Interviewer: A phenylalanine on a loop stands out at this site on the target, a bacterial mycothiol-dependent maleylpyruvate isomerase metal-binding domain-containing protein.

The target sequence is: MKDRKNAVLAAIDDNWRQFRNSLDKLVSEDMSKPGVLGDQSVTDIVGHITSWEWELVTSLDRGAIEPVGNVDQFNEREKERKSETEPRKIVEDMDQVHRSLRDQLAKAPSAYFEPFDPFRELIDSSTVLHYQEHGSEIRIWAAKNSHSPSNP

The starting minibinder, of 67 residues, is: MLTEEEKKEIVEKYRKYYDQWENTDDEEVKERAEAEMRKLRYRAFGPGDVQSFYAMTAEELEELLNQ

Predicted complex (target, then binder):
């Protein structure tokens, strides 16, 4: 249904904007500090989201989903591959991949946006749900690290 | 990693939304239940597990969580 596709795309755009806002509030030196999620930094989280958006881009281009194998191993290999990339470049790559994803989603068949479609699951888990979860983690961490605690 | 208490919470909420989804003719209620179930599957399994779960029941979710 075309209305469902448009609703999903709007939700993606809205949640992307909220996630991007959580990053834009950080100073650059905070981007590489570990401990946002386990040992991961904000930069690691951005790279992680970007890797999954790229998997979705390639799946949409193929018209088929191929599993990444062991998810934890995939996530670790992607983190390692990006470990020497400076944070500014990691964020630039995220923005570039997201534009490519948005172009692919706009062209995608409306059927992919129906409930219980395998593409719908990949779309939601790689976008809205990803942005909400990791945006929350970043904001919680930033609140702890953006204050000068004092006791009245 | 989910604690045993978190797993129980997920299964209980999923059963509730599945019952709502199954027992309504109201499309708005159905769509909201679907969205909540997707959130719970995501919380349970994370991104990338895209095996189609054709109306996965709470019992199926529980079995997968306990593997």
């Amino acid at each position: 249904m075309k209305d469902r596709k448009n609703a999903v795309l709007a939700a993606i755009d809205d949640n992307w904007r909220q996630f991007r806002n959580s990053l834009d509030k950080l100073v650059s030196e905070d981007m590489s500090k570990p401990g946002v999620l386990g040992d991961q930094s904000v930069t690691d989280i951005v790279g992680h989201i970007t890797s999954w958006e790229w998997e979705l881009v390639t799946s949409l281009d193929r018209g088929a989903i191929e599993p990444v194998g062991n998810v934890d191993q995939f996530n670790e290999r992607e983190k390692e591959r990006k470990s020497e990339t400076e944070p500014r470049k990691i964020v630039e790559d995220m923005d570039q991949v997201h534009r490519s994803l948005r172009d692919q989603l706009a062209k995608a068949p409306s059927a992919y946006f129906e409930p219980f479609d395998p593409f719908r699951e990949l779309i939601d888990s790689s976008t809205v749900l990803h942005y909400q979860e990791h945006g929350s983690e970043i904001r919680i961490w930033a609140a702890k690290n953006s204050h000068s605690p004092s006791n009245p | 990693m989910l604690t045993e208490e978190e797993k129980k919470e997920i299964v209980e909420k999923y059963r509730k939304y599945y019952d709502q989804w199954e027992n309504t003719d109201d499309e708005e209620v159905k769509e909201r239940a679907e969205a909540e179930m997707r959130k719970l599957r995501y919380r349970a399994f994370g991104p990338g597990d895209v095996q189609s779960f054709y109306a996965m029941t709470a019992e199926e979710l529980e079995e997968l969580l306990n593997q």

How do they meet?

Designer: That phenylalanine is F116, and the binder's W21 and E34 rest against it. Along the binder's second helix, E31, R38 and R41 form salt bridges with target R4, D124 and E121 respectively, while Y42 hydrogen-bonds to target E133. In the following loop, P47 lies against target W52, S125 and H130. These structures and every change in binding are predictions, not measurements.

Interviewer: With that as the working design, what does R38→Q do?

Designer: The model finds the variant less likely to bind. Arginine here lies against target R120 and pairs with D124. Neutral glutamine cannot form that salt bridge, a plausible cost, though its own placement is uncertain.

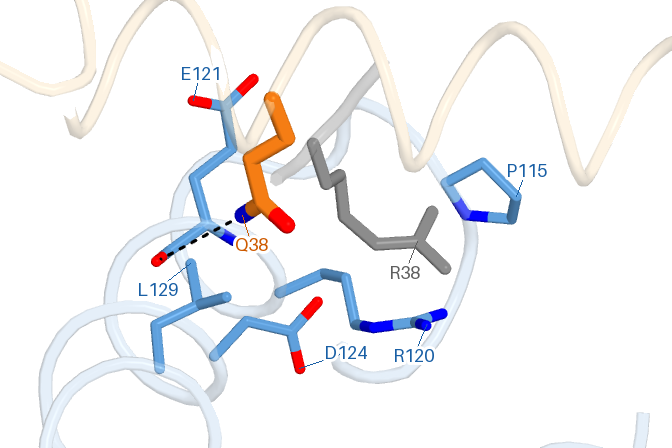
R38→Q, with the old side chain gray, the new one orange, and target residues, including R120 and D124, blue. Here and below, any dashes link polar atoms that lie close in one sampled model; the text follows the consensus of the predictions, so the two can differ.

Interviewer: What about P47→L with G48→I, in the loop?

Designer: Predicted binding becomes far less likely. P47 fits against target W52, which G48 only grazes. Larger side chains may crowd that spot or reshape the turn, but no reliable arrangement emerges to show which.

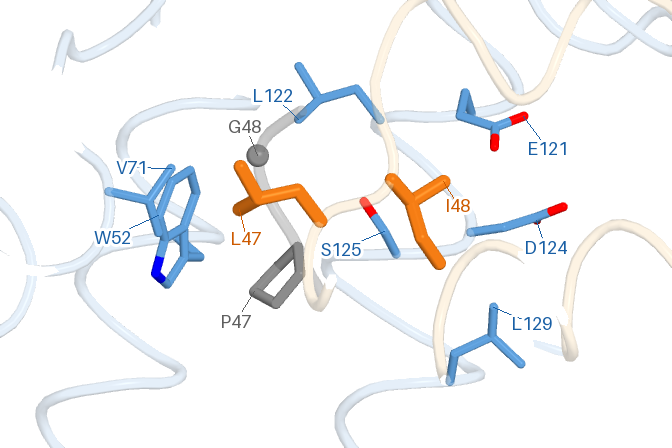
P47→L and G48→I, overlaid on the earlier pose near target W52 and S125.

Interviewer: And E34→D, K39→R and R41→H, all in the second helix?

Designer: That variant is far less likely to bind, by the model, and cannot be placed with confidence. Aspartate has less reach toward target P115 and F116, and histidine probably gives up the salt bridge to target E121. K39 only brushes target L129. The separate effects are unknown.

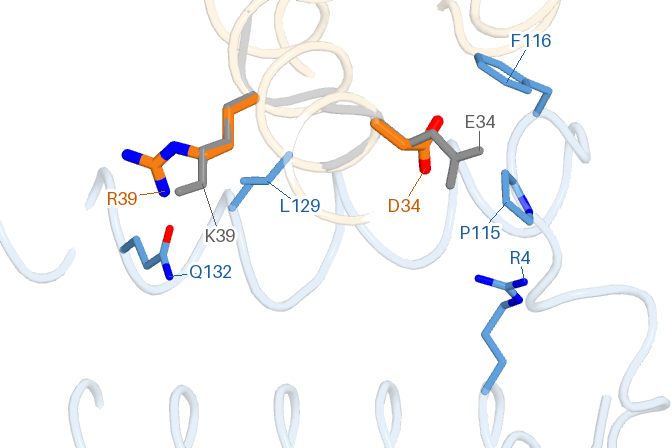
E34→D and K39→R, overlaid on the earlier pose near target P115, F116 and L129.

Interviewer: How does R38→Y fare alone?

Designer: The model makes binding far less likely. Tyrosine removes the charge that pairs with target D124, and its ring finds no dependable alternative position in this sequence.

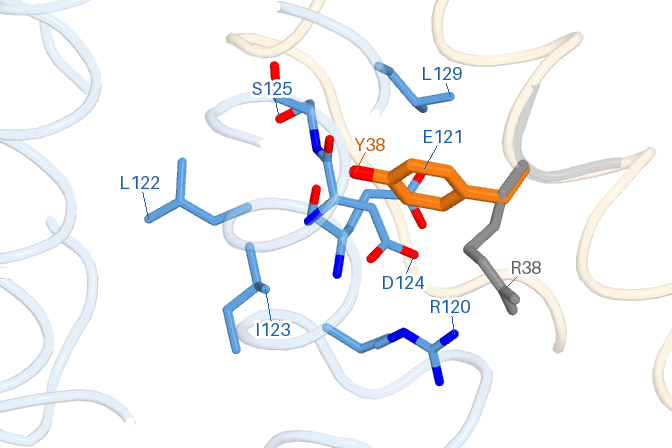
R38→Y, overlaid on the earlier pose near target R120, E121 and D124.

Interviewer: Suppose E31→D and E34→L in the helix come with G48→F in the loop.

Designer: Binding is less likely in the prediction, with the geometry unresolved. A shorter acid might strain the salt bridge to target R4, leucine changes the surface facing target F116, and phenylalanine adds bulk near target W52. Any could contribute.

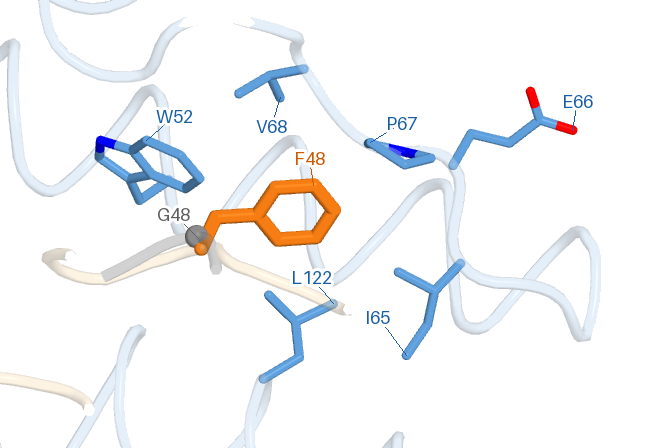
G48→F, with target W52, I65 and V68.

Interviewer: What happens with Y42→H, toward the end of the second helix?

Designer: This variant is more likely to bind, by the model, and becomes the working design. Histidine keeps the hydrogen bond to target E133 and adds one to S125, still resting against L129. Its smaller ring, with two nitrogens, seems to suit these polar neighbours. Binder Q51 also gains contact with target P118.

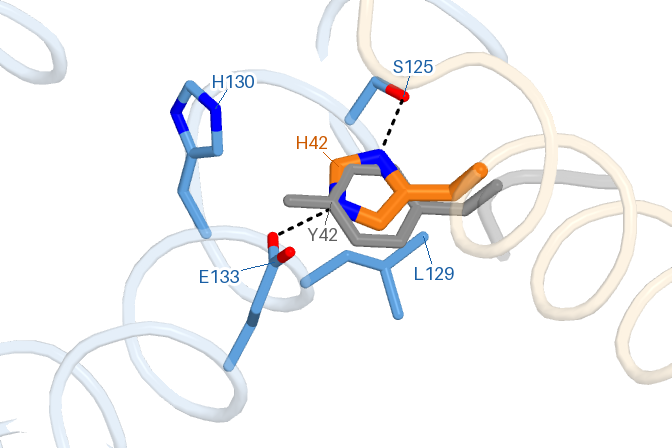
Y42→H, with target S125, L129, H130 and E133.

Interviewer: From there, what about E31→L, P47→Q and V50→R?

Designer: The computed chance of binding falls sharply, and no clear pose remains. Leucine cannot pair with target R4, and glutamine replaces the ring against target W52. In the loop, V50 touches target I65, P118, E121 and L122, a mostly nonpolar patch that may accommodate arginine poorly.

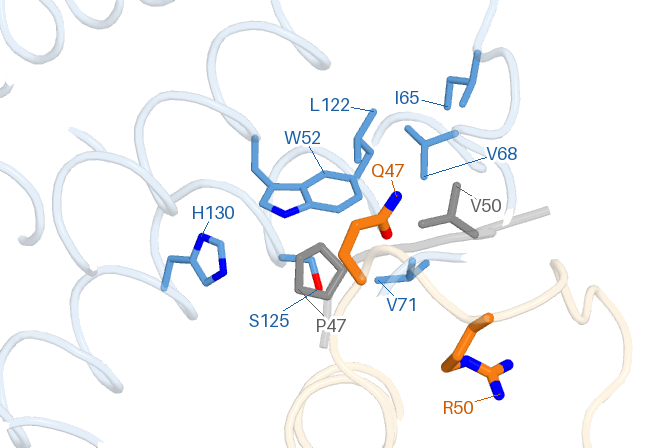
P47→Q and V50→R, overlaid on the earlier pose near target W52, I65 and L122.

Interviewer: And H42→A with P47→F?

Designer: By the model, the pair is far less likely to bind. Alanine cannot make histidine's hydrogen bonds to target S125 and E133, and phenylalanine may be too large for proline's place beside target W52. Both are inferences, as the variant's position is unsettled.

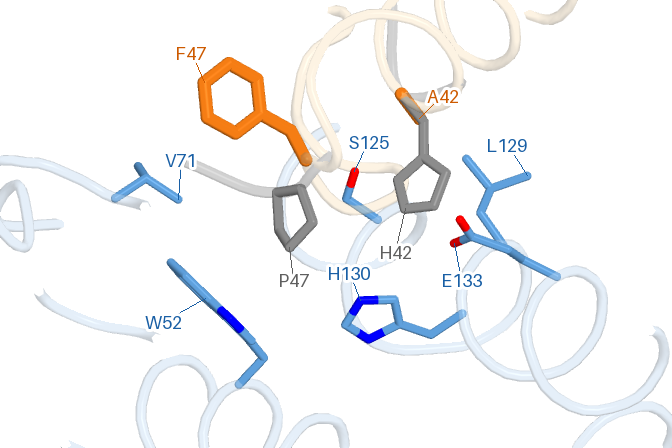
H42→A and P47→F, overlaid on the earlier pose near target W52, S125 and E133.

Interviewer: What does reversing a charge with E34→R do?

Designer: It leaves the design less likely to bind, according to the model. E34 lies against target P115 and F116, neither of them charged, and arginine has no trustworthy placement, so the contacts do not explain this result.

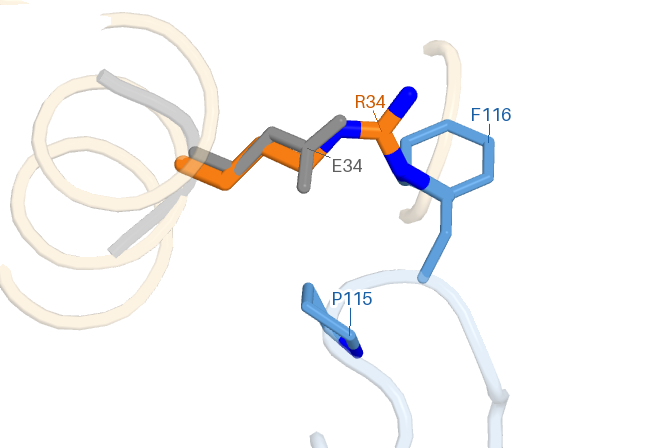
E34→R, with target P115 and F116.

Interviewer: How about R38→Q together with H42→E?

Designer: Binding is predicted to be far less likely, without a well-defined complex. Glutamine again removes the charge facing target D124, while glutamate would bring a negative charge beside target E133. Repulsion there could add to the cost.

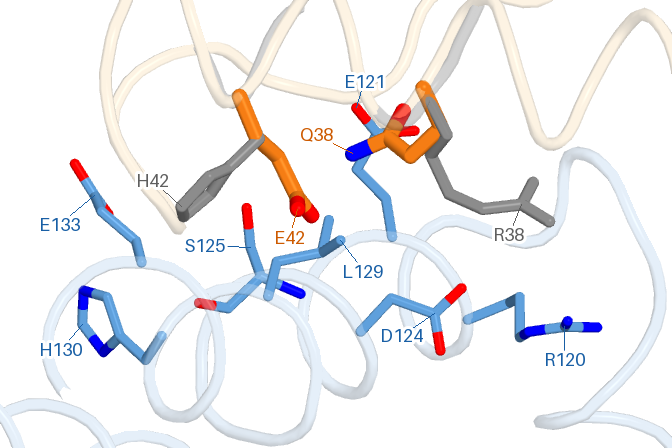
R38→Q and H42→E, overlaid on the earlier pose near target D124 and E133.

Interviewer: What comes of R38→Y with two loop mutations, D49→N and M56→K?

Designer: The model rates this far more likely to bind, and all three enter the working design. Y38 trades the salt bridge for a hydrogen bond to the backbone of target F116 and lies against R120 and E121. K56 reaches target F116, where methionine had no steady contact, while N49 only skims target V71. Binder Y18 and W21 gain contacts with target F116 and P115 respectively. Tyrosine alone did badly earlier, so context seems to matter, and no single mutation earns the credit.

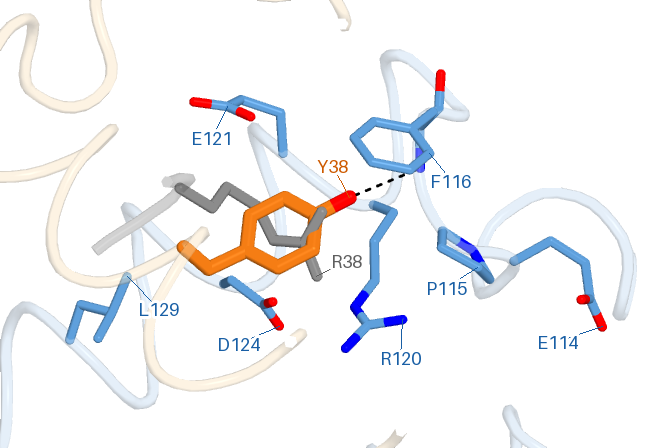
R38→Y, with target F116, R120, E121 and D124.

Interviewer: And E27→D in the second helix, with F53→Y and K56→M in the loop?

Designer: That combination is far less likely to bind in the model. F53 sits against target I65, P118, E121 and L122, whereas tyrosine merely brushes F116, perhaps because its hydroxyl is costly to bury. Methionine loses lysine's contact with target F116, and position 27 loses a faint one with target R4.

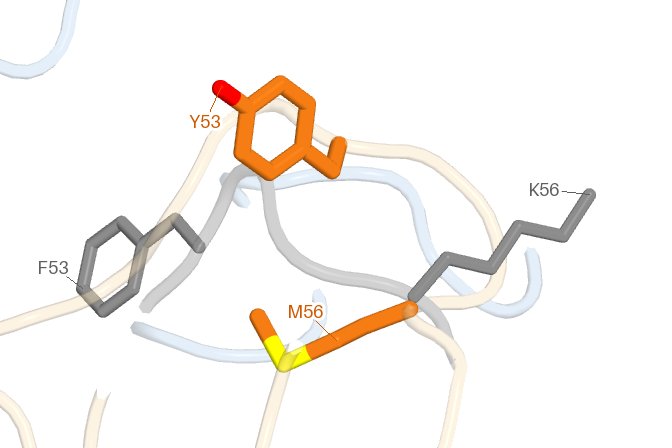
F53→Y and K56→M, with the old binder overlaid on the new pose and no target residue near enough to draw.

Interviewer: What about E34→Y by itself?

Designer: Modelled binding becomes far less likely. In this working design, E34 forms salt bridges with target R4 and R120. Tyrosine touches target P115, F116 and R120 and hydrogen-bonds to E121, but those bridges go, as does binder Y38's hydrogen bond to the target backbone. The new contacts apparently do not repay the losses.

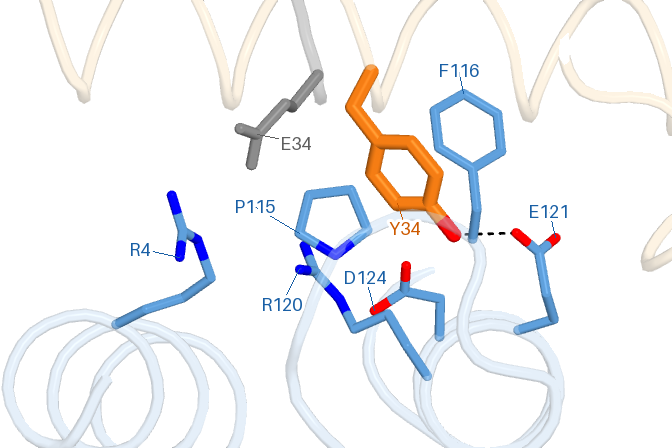
E34→Y, with target R4, F116, R120 and E121.

Interviewer: Take W21→Y in the first helix, with E31→W and K39→I in the second.

Designer: The prediction is that binding is far less likely, with no secure placement. Tyrosine offers target P115 and F116 a smaller ring, tryptophan removes E31's current salt bridge to target K2, and isoleucine may not reach target L129 as lysine does.

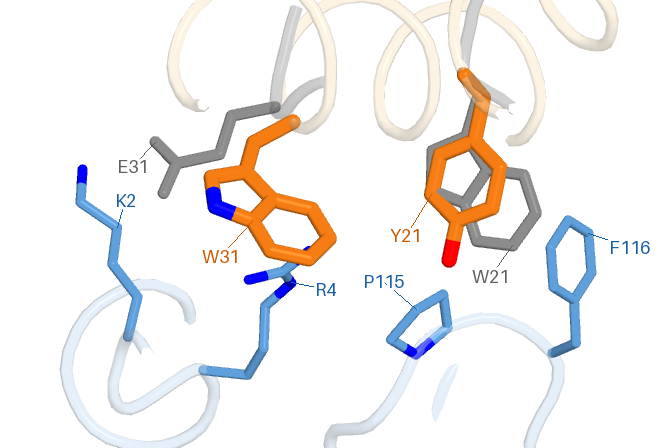
W21→Y and E31→W, overlaid on the earlier pose near target K2, P115 and F116.

Interviewer: What do P47→S and Y54→G do to the loop?

Designer: They make the design far less likely to bind, by the model. Serine stays against target W52 and hydrogen-bonds to H130 and the S125 backbone, but glycine loses Y54's contact with target P118. Binder H42 also loses its bond to target S125. Lost packing and a floppier loop may outweigh the new bonds.

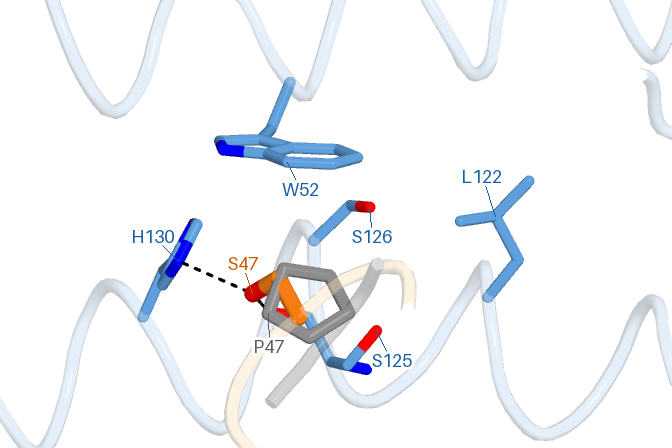
P47→S, with target W52, S125 and H130.

Interviewer: And H42→M, V50→W and K56→V?

Designer: This variant comes out far less likely to bind, and the model cannot settle its position. Methionine lacks histidine's hydrogen-bonding nitrogens, tryptophan may overfill valine's spot by target I65 and P67, and valine may fall short of target F116.

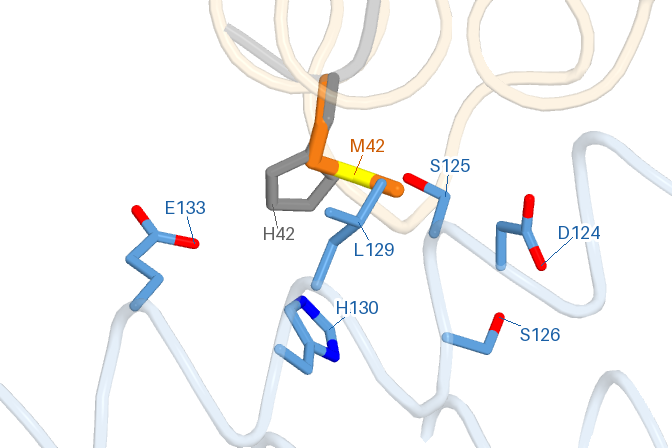
H42→M, overlaid on the earlier pose near target S125, L129 and E133.

Interviewer: What happens with Y38→R and K56→L?

Designer: The model judges this more likely to bind, so it becomes the working design. Arginine regains the salt bridge to target D124, despite the like charge of R120 nearby, while leucine makes no steady contact. The binder shifts: its N49 hydrogen-bonds to the backbone of target V68, and its E34 and P47 regain target F116 and H130 respectively. Some contacts go, including binder Y18's with target F116. Neither mutation is isolated here.

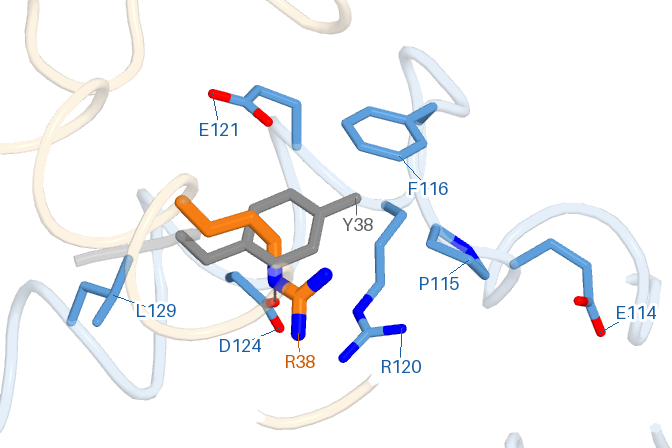
Y38→R, with target F116, R120 and D124.

Interviewer: How about R38→W, G48→I and Y54→I?

Designer: Binding is far less likely, by the model, and the arrangement is uncertain. Tryptophan cannot form the salt bridge to target D124, and isoleucine at 48 may restrict the turn. At 54 it replaces a ring spread across target F116, D117, P118 and E121.

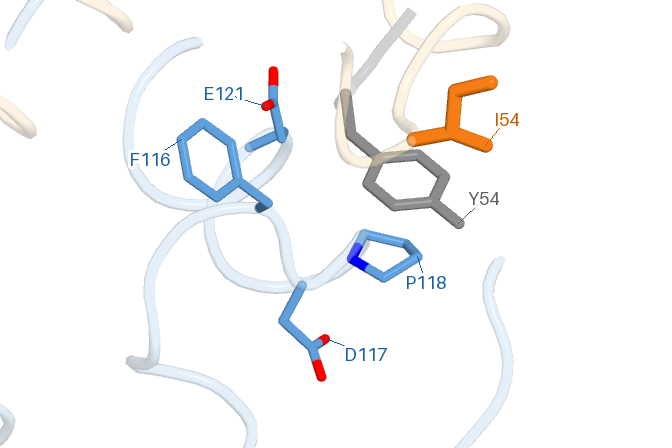
Y54→I, with target F116, D117, P118 and E121.

Interviewer: Which design is best overall?

Designer: The one carrying Y42→H, D49→N and M56→L, with arginine back at 38. It is predicted to be far more likely to bind than the start.

Its sequence is: MLTEEEKKEIVEKYRKYYDQWENTDDEEVKERAEAEMRKLRHRAFGPGNVQSFYALTAEELEELLNQ

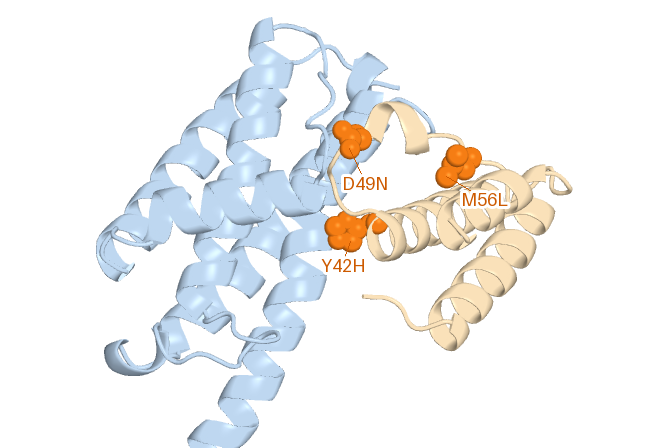
The whole final complex, with the target pale blue, the binder pale orange and side chains that differ from the start as orange spheres.

Interviewer: What does this target want from a binder?

Designer: The predictions favor surrounding target F116 with aromatic and aliphatic surface, here from binder W21, E34, M37, Y54 and A55. Along the second helix they favor complementary charges: E31 for target R4, R38 for target D124 and R41 for target E121. A compact hydrogen-bonding ring suits position 42, between target S125 and E133, and histidine there is the only gain traced to a single mutation. In the loop, the favored design sets P47 against target W52, V50 against target I65 and L122, and N49 along the backbone of target V68 and G69.

They disfavor arginine or tyrosine at 34 and glutamine at 38, while tyrosine at 38 does well only alongside other mutations. They also lean against bulk at 47, 48 and 50 and against removing the ring at 54, though that evidence comes only from combined mutations.